Student: This site on YtxJ, a bacillithiol system redox-active protein from Flavobacteriia, mixes hydrophobic side chains with polar loops and charges of both signs. How can a minibinder cover the greasy parts while satisfying the polar ones?

The target is MGFLNTIFGKNQDKLANIPWKPLRNIHQLDTIINDSNVHTHLIFKHSTRCGISSSVLRRFEKEFDTSLPVQLYFLDLLSHREISNEIEQRFGVAHQSPQVLILKGGKVEAHASHYDILAMRFS

The starting binder is MSELDRALARAERLYAEGNPDNAREMLRLFDRILQLLAAEGLARHPDMRQALRAYDRIKDDPDPARYREVMIQVVRALYAMVQARRHQ

Folding the sequences together gives this model.
């Protein structure tokens, strides 16, 4: 009875089949940095109060190639601004929203904000 | 009359009134205007980047002492983009 609602209802209302991992604990940042020596990591900073951030996120989710070997983290800036501040302190990347950071080899290899996110290449 | 034209006209009226109680509405109008300009092909325009950086200073972590300065920066960038759109 609920089979079609499960497949086509609630899940279809979500914008993404992106396997987002929530970034909600500052200690996860240490793990992300360390594991970026093995796998490329992407952090997407999002403000749910901001229409520009929502518009960019929707387009990013539509255009991102999920077959790429990238670990994808989602940072909710309304709930966890302190993690974005920590990222700025550690890497010197000024907080902006929306913002994507690419971590590789324990470092931020690239970052983009706002509509520049949609021009990023992931190879 | 386009949504962009209506939003610009409303923002212009509120800006001319100078009432600080309109700050939150003004920020919502800027958000929408910037989205509409981006959709019309100005997403990568240099003034779009400047407007978005200025807007970021107050949208997620507002500082009332900087609000008027930021509004002036955003309005100047919006004007430049509207002029660029008209010459397309």

Tutor: Every structure and outcome here comes from computation, and no affinity has been measured. Initially, the binder's second and third helices meet the target around I52, with Y115 and D116 to one side and C50 and S97 to the other.

Student: Does D56S make the binder less effective?

Tutor: Yes, far less, by prediction. The binder's D56, on helix 3, lies against target Q96 and hydrogen-bonds to H114. Serine is shorter and uncharged, so it may miss H114 in this setting, but no reliable pose emerges.

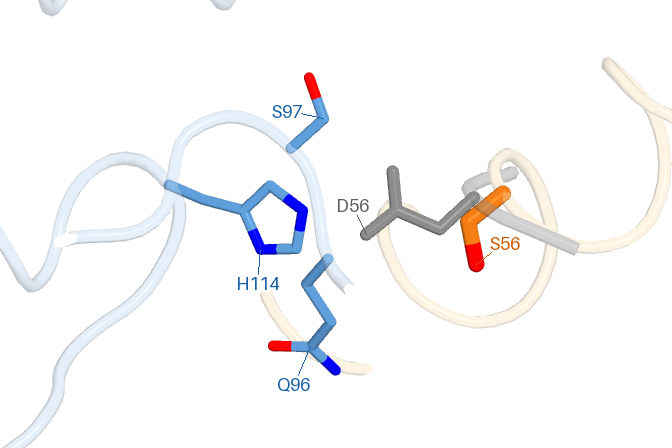
D56S overlaid on the earlier pose near target Q96, S97 and H114, with the old side chain gray, the new orange and target residues blue. The close-ups each come from a single predicted structure, whose polar contacts are dashed; the text follows the consensus of the predictions, so the two can differ.

Student: What would you expect from D60N?

Tutor: Expect much weaker binding. The binder's D60 hydrogen-bonds to target S47. Asparagine could too, so the lost charge may matter, though the placement is too uncertain to tell.

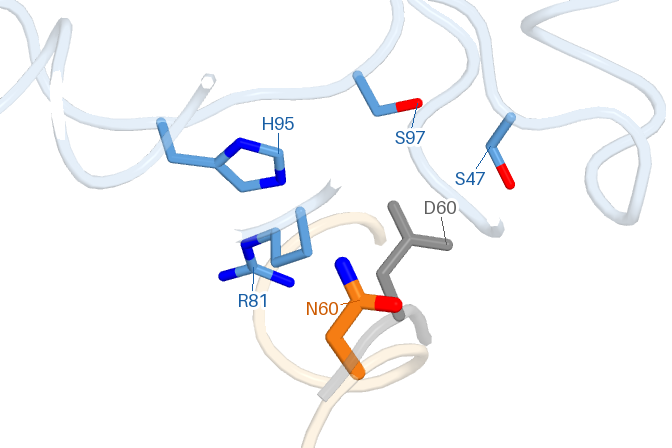
D60N overlaid on the earlier pose near target S47, R81, H95 and S97.

Student: If I drop D31F from the panel, would I miss a better binder?

Tutor: No, predicted binding declines sharply. On binder helix 2, D31 hydrogen-bonds to the backbone of target G51 and I52. A phenyl ring cannot replace those bonds, perhaps explaining why the model finds no convincing complex.

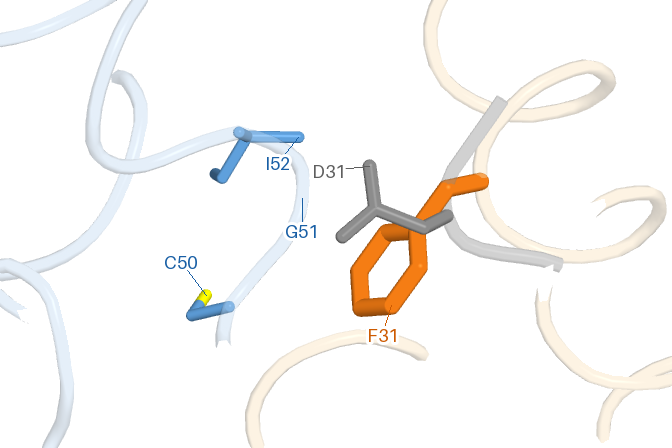
D31F beside target C50, G51 and I52.

Student: Does R49K/R53M/D56N compromise binding relative to the running best?

Tutor: Yes, severely in the prediction, with no dependable pose. The binder's R49 forms a salt bridge with target D116, R53 only grazes Q96 and H114, and D56 bonds to H114. Even the conservative lysine and asparagine change hydrogen-bond geometry, but no substitution can be singled out.

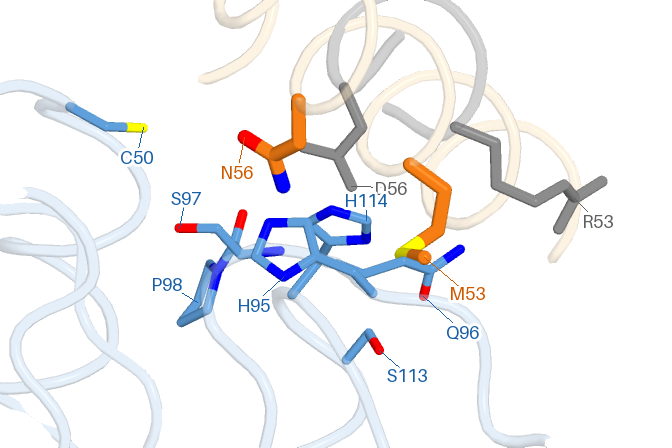
D56N and R53M overlaid on the earlier pose near target Q96, S97 and H114.

Student: Is D31A/R49N/K59Y less effective?

Tutor: Yes, it is predicted to be far worse and cannot be placed reliably. It removes the binder's side-chain bonds from D31 to the G51 and I52 backbone, from R49 to D116, and from K59 to the S97 backbone. Their separate costs are unknown.

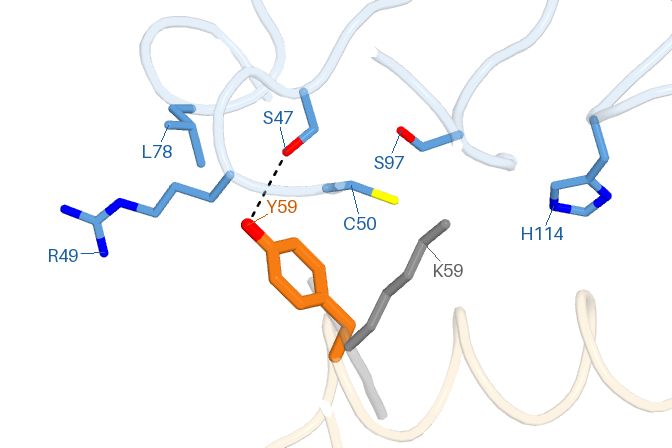
K59Y beside target R49, C50 and S97.

Student: What should I expect from K59M?

Tutor: Stronger binding, probably, so it becomes the running best. The binder's lysine lay against target C50 and S97. Methionine gives up the S97 hydrogen bond and rests on C50 and the target's R49, where an uncharged chain plausibly fits better. Binder Y55 now reaches C50, and D60 trades S47 for a salt bridge with target R81, while D31 and L52 lose their packing against I52.

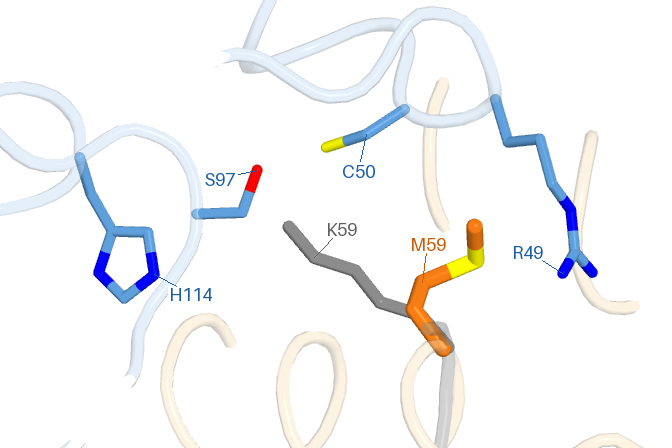
K59M beside target R49, C50 and S97.

Student: Would skipping R44T/R49D/D60N cost me a better binder?

Tutor: No, modelled binding falls far below that of K59M. Binder position 44 only brushes target D116 either way. R49D replaces the salt bridge to D116 with a like charge that makes no lasting contact, and D60N reduces the R81 bridge to a hydrogen bond. The pose moves, and binder D56 loses its H114 packing and a bond to the S97 backbone. Lost charge pairing is a plausible cause.

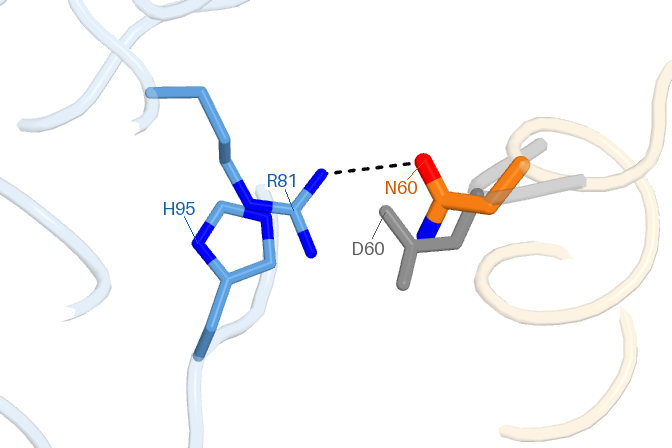
D60N beside target R81 and H95.

Student: Does D60E compromise binding?

Tutor: Yes, it is predicted to be worse. Glutamate keeps aspartate's salt bridge to target R81 on a longer arm, so the contacts don't explain the decline.

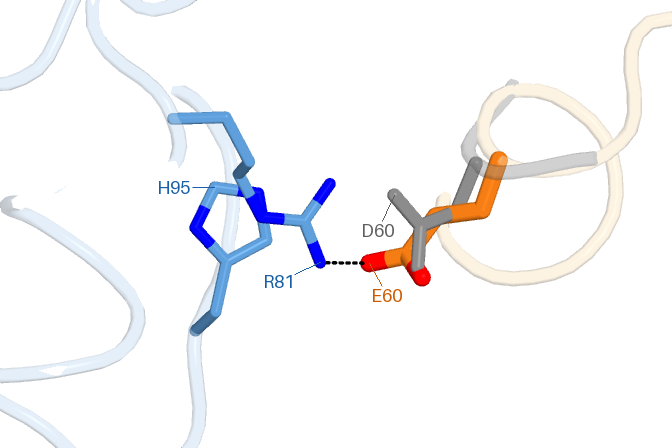
D60E beside target R81 and H95.

Student: Does L34D/R44S/M59A make the binder less effective?

Tutor: Yes, much less in the model, which settles on no pose. The binder's L34 covers target I52 and M59 covers C50, while R44 is peripheral. Putting a charge beside isoleucine and trimming methionine could both cost hydrophobic contact.

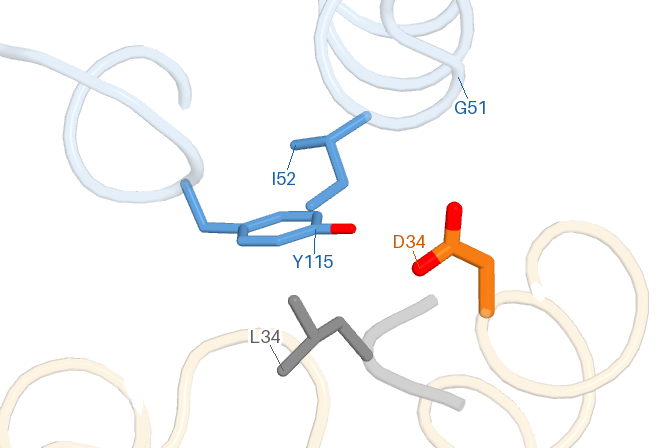
L34D overlaid on the earlier pose near target G51, I52 and Y115.

Student: What would you expect from D56H?

Tutor: Much weaker binding, likely. The binder's D56 sits against target Q96 and bonds to H114 and the S97 backbone. A bulkier ring may not fit there, though no trustworthy structure confirms that.

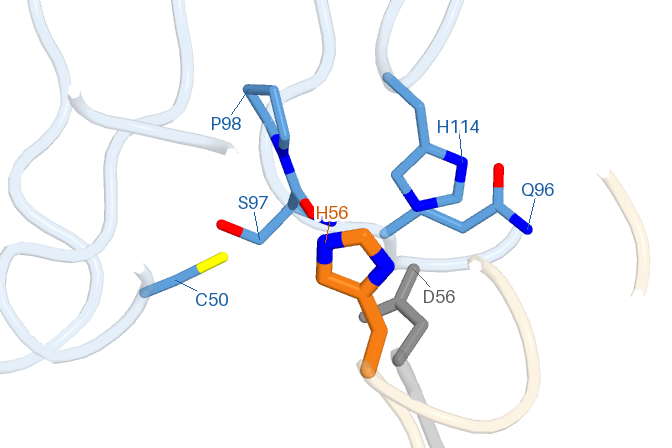
D56H overlaid on the earlier pose near target Q96, S97 and H114.

Student: I'm tempted to drop D56S/D60E/Q83R. Would I miss a better binder?

Tutor: Yes, keep it; predicted binding is far stronger, making it the running best. Binder S56 lets go of target H114, keeps the S97 backbone bond and gains one to Q96. E60 retains the R81 bridge, touches C50, and bonds to H95 and, through backbone, the target's R49. R83, on helix 4, has no lasting target contact. Binder R53 gains a backbone bond to Q96, and Y55 bonds to the G51 and I52 backbone, although D31 loses its G51 packing.

D56S and D60E each hurt alone in earlier designs. Perhaps the smaller serine allows a seating that suits the longer glutamate, but no variant separates that pairing from Q83R.

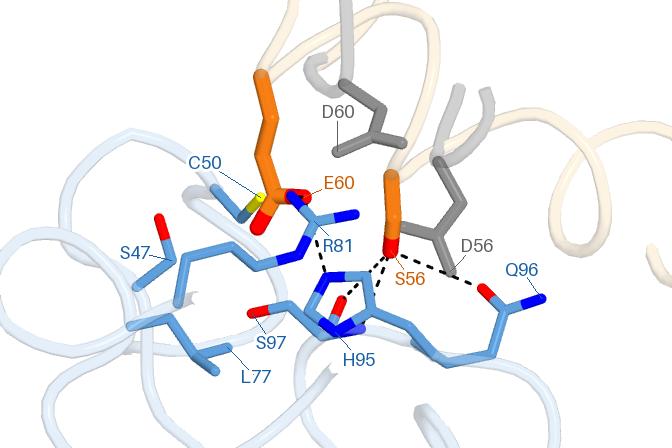
D60E and D56S beside target C50, R81, H95, Q96 and S97.

Student: Does L34Y/A38G/E60I compromise binding against that design?

Tutor: Yes, heavily by prediction, leaving no credible pose. Tyrosine adds bulk where binder L34 meets target I52, glycine removes the methyl against Y115, and isoleucine cannot pair with R81 or hydrogen-bond to H95. Any of these could contribute.

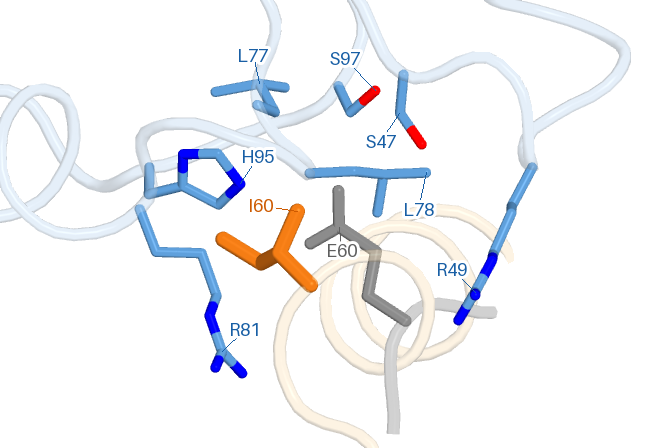
E60I beside target R49, R81 and H95.

Student: Is Y55P less effective?

Tutor: Yes, far less, as modelled, with no clear placement. The binder's Y55 lies against target C50 and I52 and bonds to the G51 and I52 backbone. Proline lacks both the aromatic ring and the hydroxyl, and may also distort helix 3.

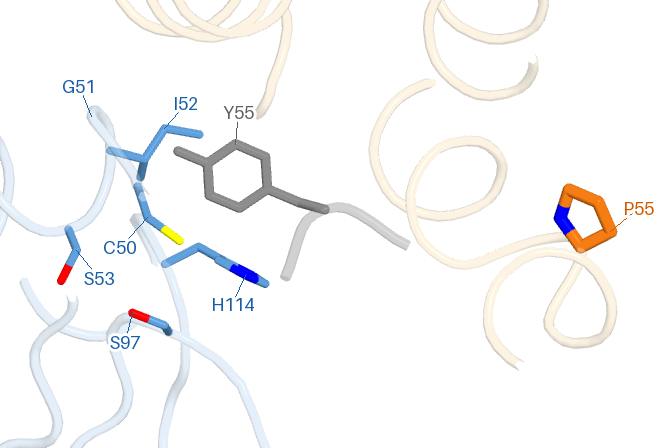
Y55P overlaid on the earlier pose near target C50, G51 and I52.

Student: What do you expect from A38Q/S56T/M59R?

Tutor: Expect much weaker binding, with the pose unresolved. All three enlarge binder side chains in contact with the target: A38 at Y115, S56 at Q96 and S97, and M59 at C50. Crowding is plausible, as is repulsion between the new arginine and the target's R49, but the effects can't be separated.

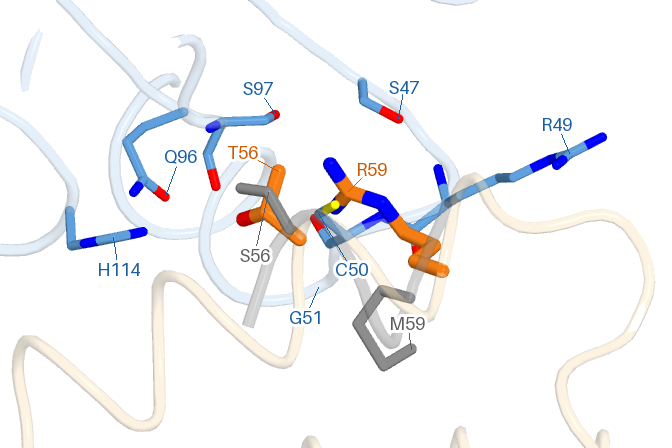
S56T and M59R overlaid on the earlier pose near target R49, C50, Q96 and S97.

Student: Would leaving out Y55L mean missing a better binder?

Tutor: No, computed binding drops steeply. Leucine suits a helix but keeps none of tyrosine's steady contacts with target C50, G51 and I52. Binder L52 picks up I52 while L34 loses it, and R53 and S56 lose their Q96 bonds. Together with proline, this suggests that tyrosine's ring and hydroxyl help seat the whole helix.

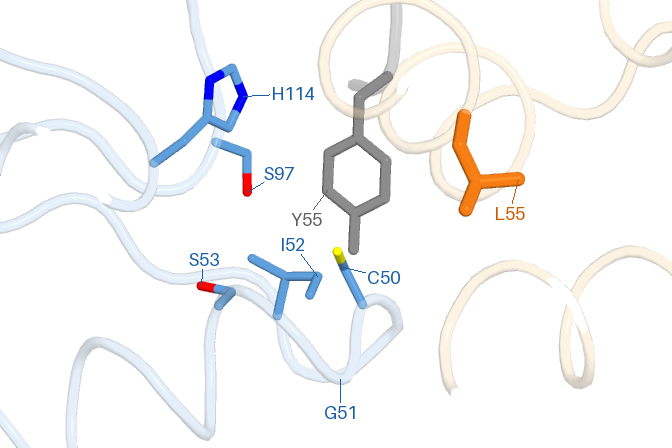
Y55L beside target C50, G51 and I52.

Student: Does L34A/Q35A/L52A compromise binding?

Tutor: Yes, greatly in the prediction, and no firm pose remains. Binder L34 covers target I52, Q35 lies against G51 and I52, and L52 rests on H114 and Y115. Alanines probably leave too little surface contact, though the individual shares are unknown.

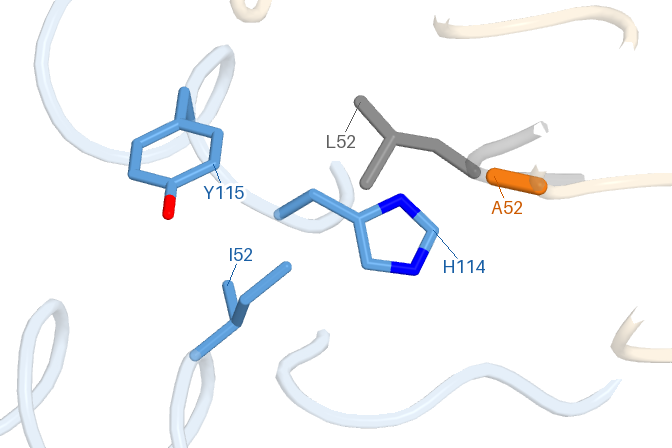
L52A overlaid on the earlier pose near target I52, H114 and Y115.

Student: Which design is best overall?

Tutor: The one carrying D56S/K59M/D60E/Q83R. It is predicted to bind far better than the start, with a confidently modelled interface.

Its sequence is MSELDRALARAERLYAEGNPDNAREMLRLFDRILQLLAAEGLARHPDMRQALRAYSRIMEDPDPARYREVMIQVVRALYAMVRARRHQ

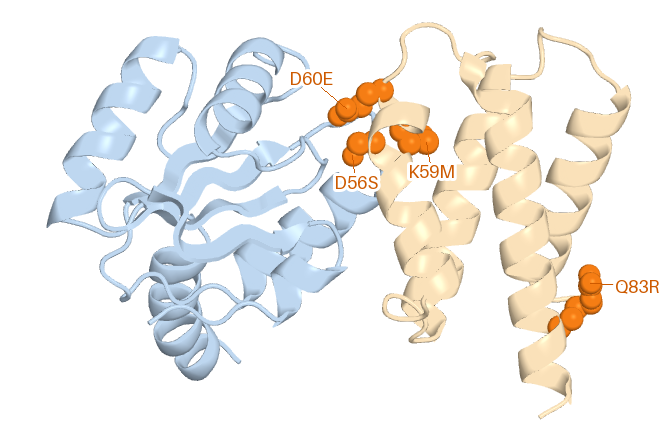
The final complex, with the target pale blue, the binder pale orange and side chains that differ from the start as orange spheres.

Student: So what does this target want from a binder?

Tutor: The predictions favor covering target C50, G51 and I52 with binder L34, Q35, Y55 and an uncharged M59, while D31 and Y55 hydrogen-bond to the backbone there. They favor a small polar serine at 56 for target Q96 and S97, together with glutamate at 60 for R81 and H95. The favored design also keeps A38, A43 and L52 against Y115, and binder R49 paired with D116, though these were never changed alone.

They disfavor a ring at 31 or 56, replacing Y55 with leucine or proline, removing the charge at 60, and stripping several packing side chains together. Avoid judging 56 and 60 in isolation, since substitutions that hurt separately both appear in the best predicted design.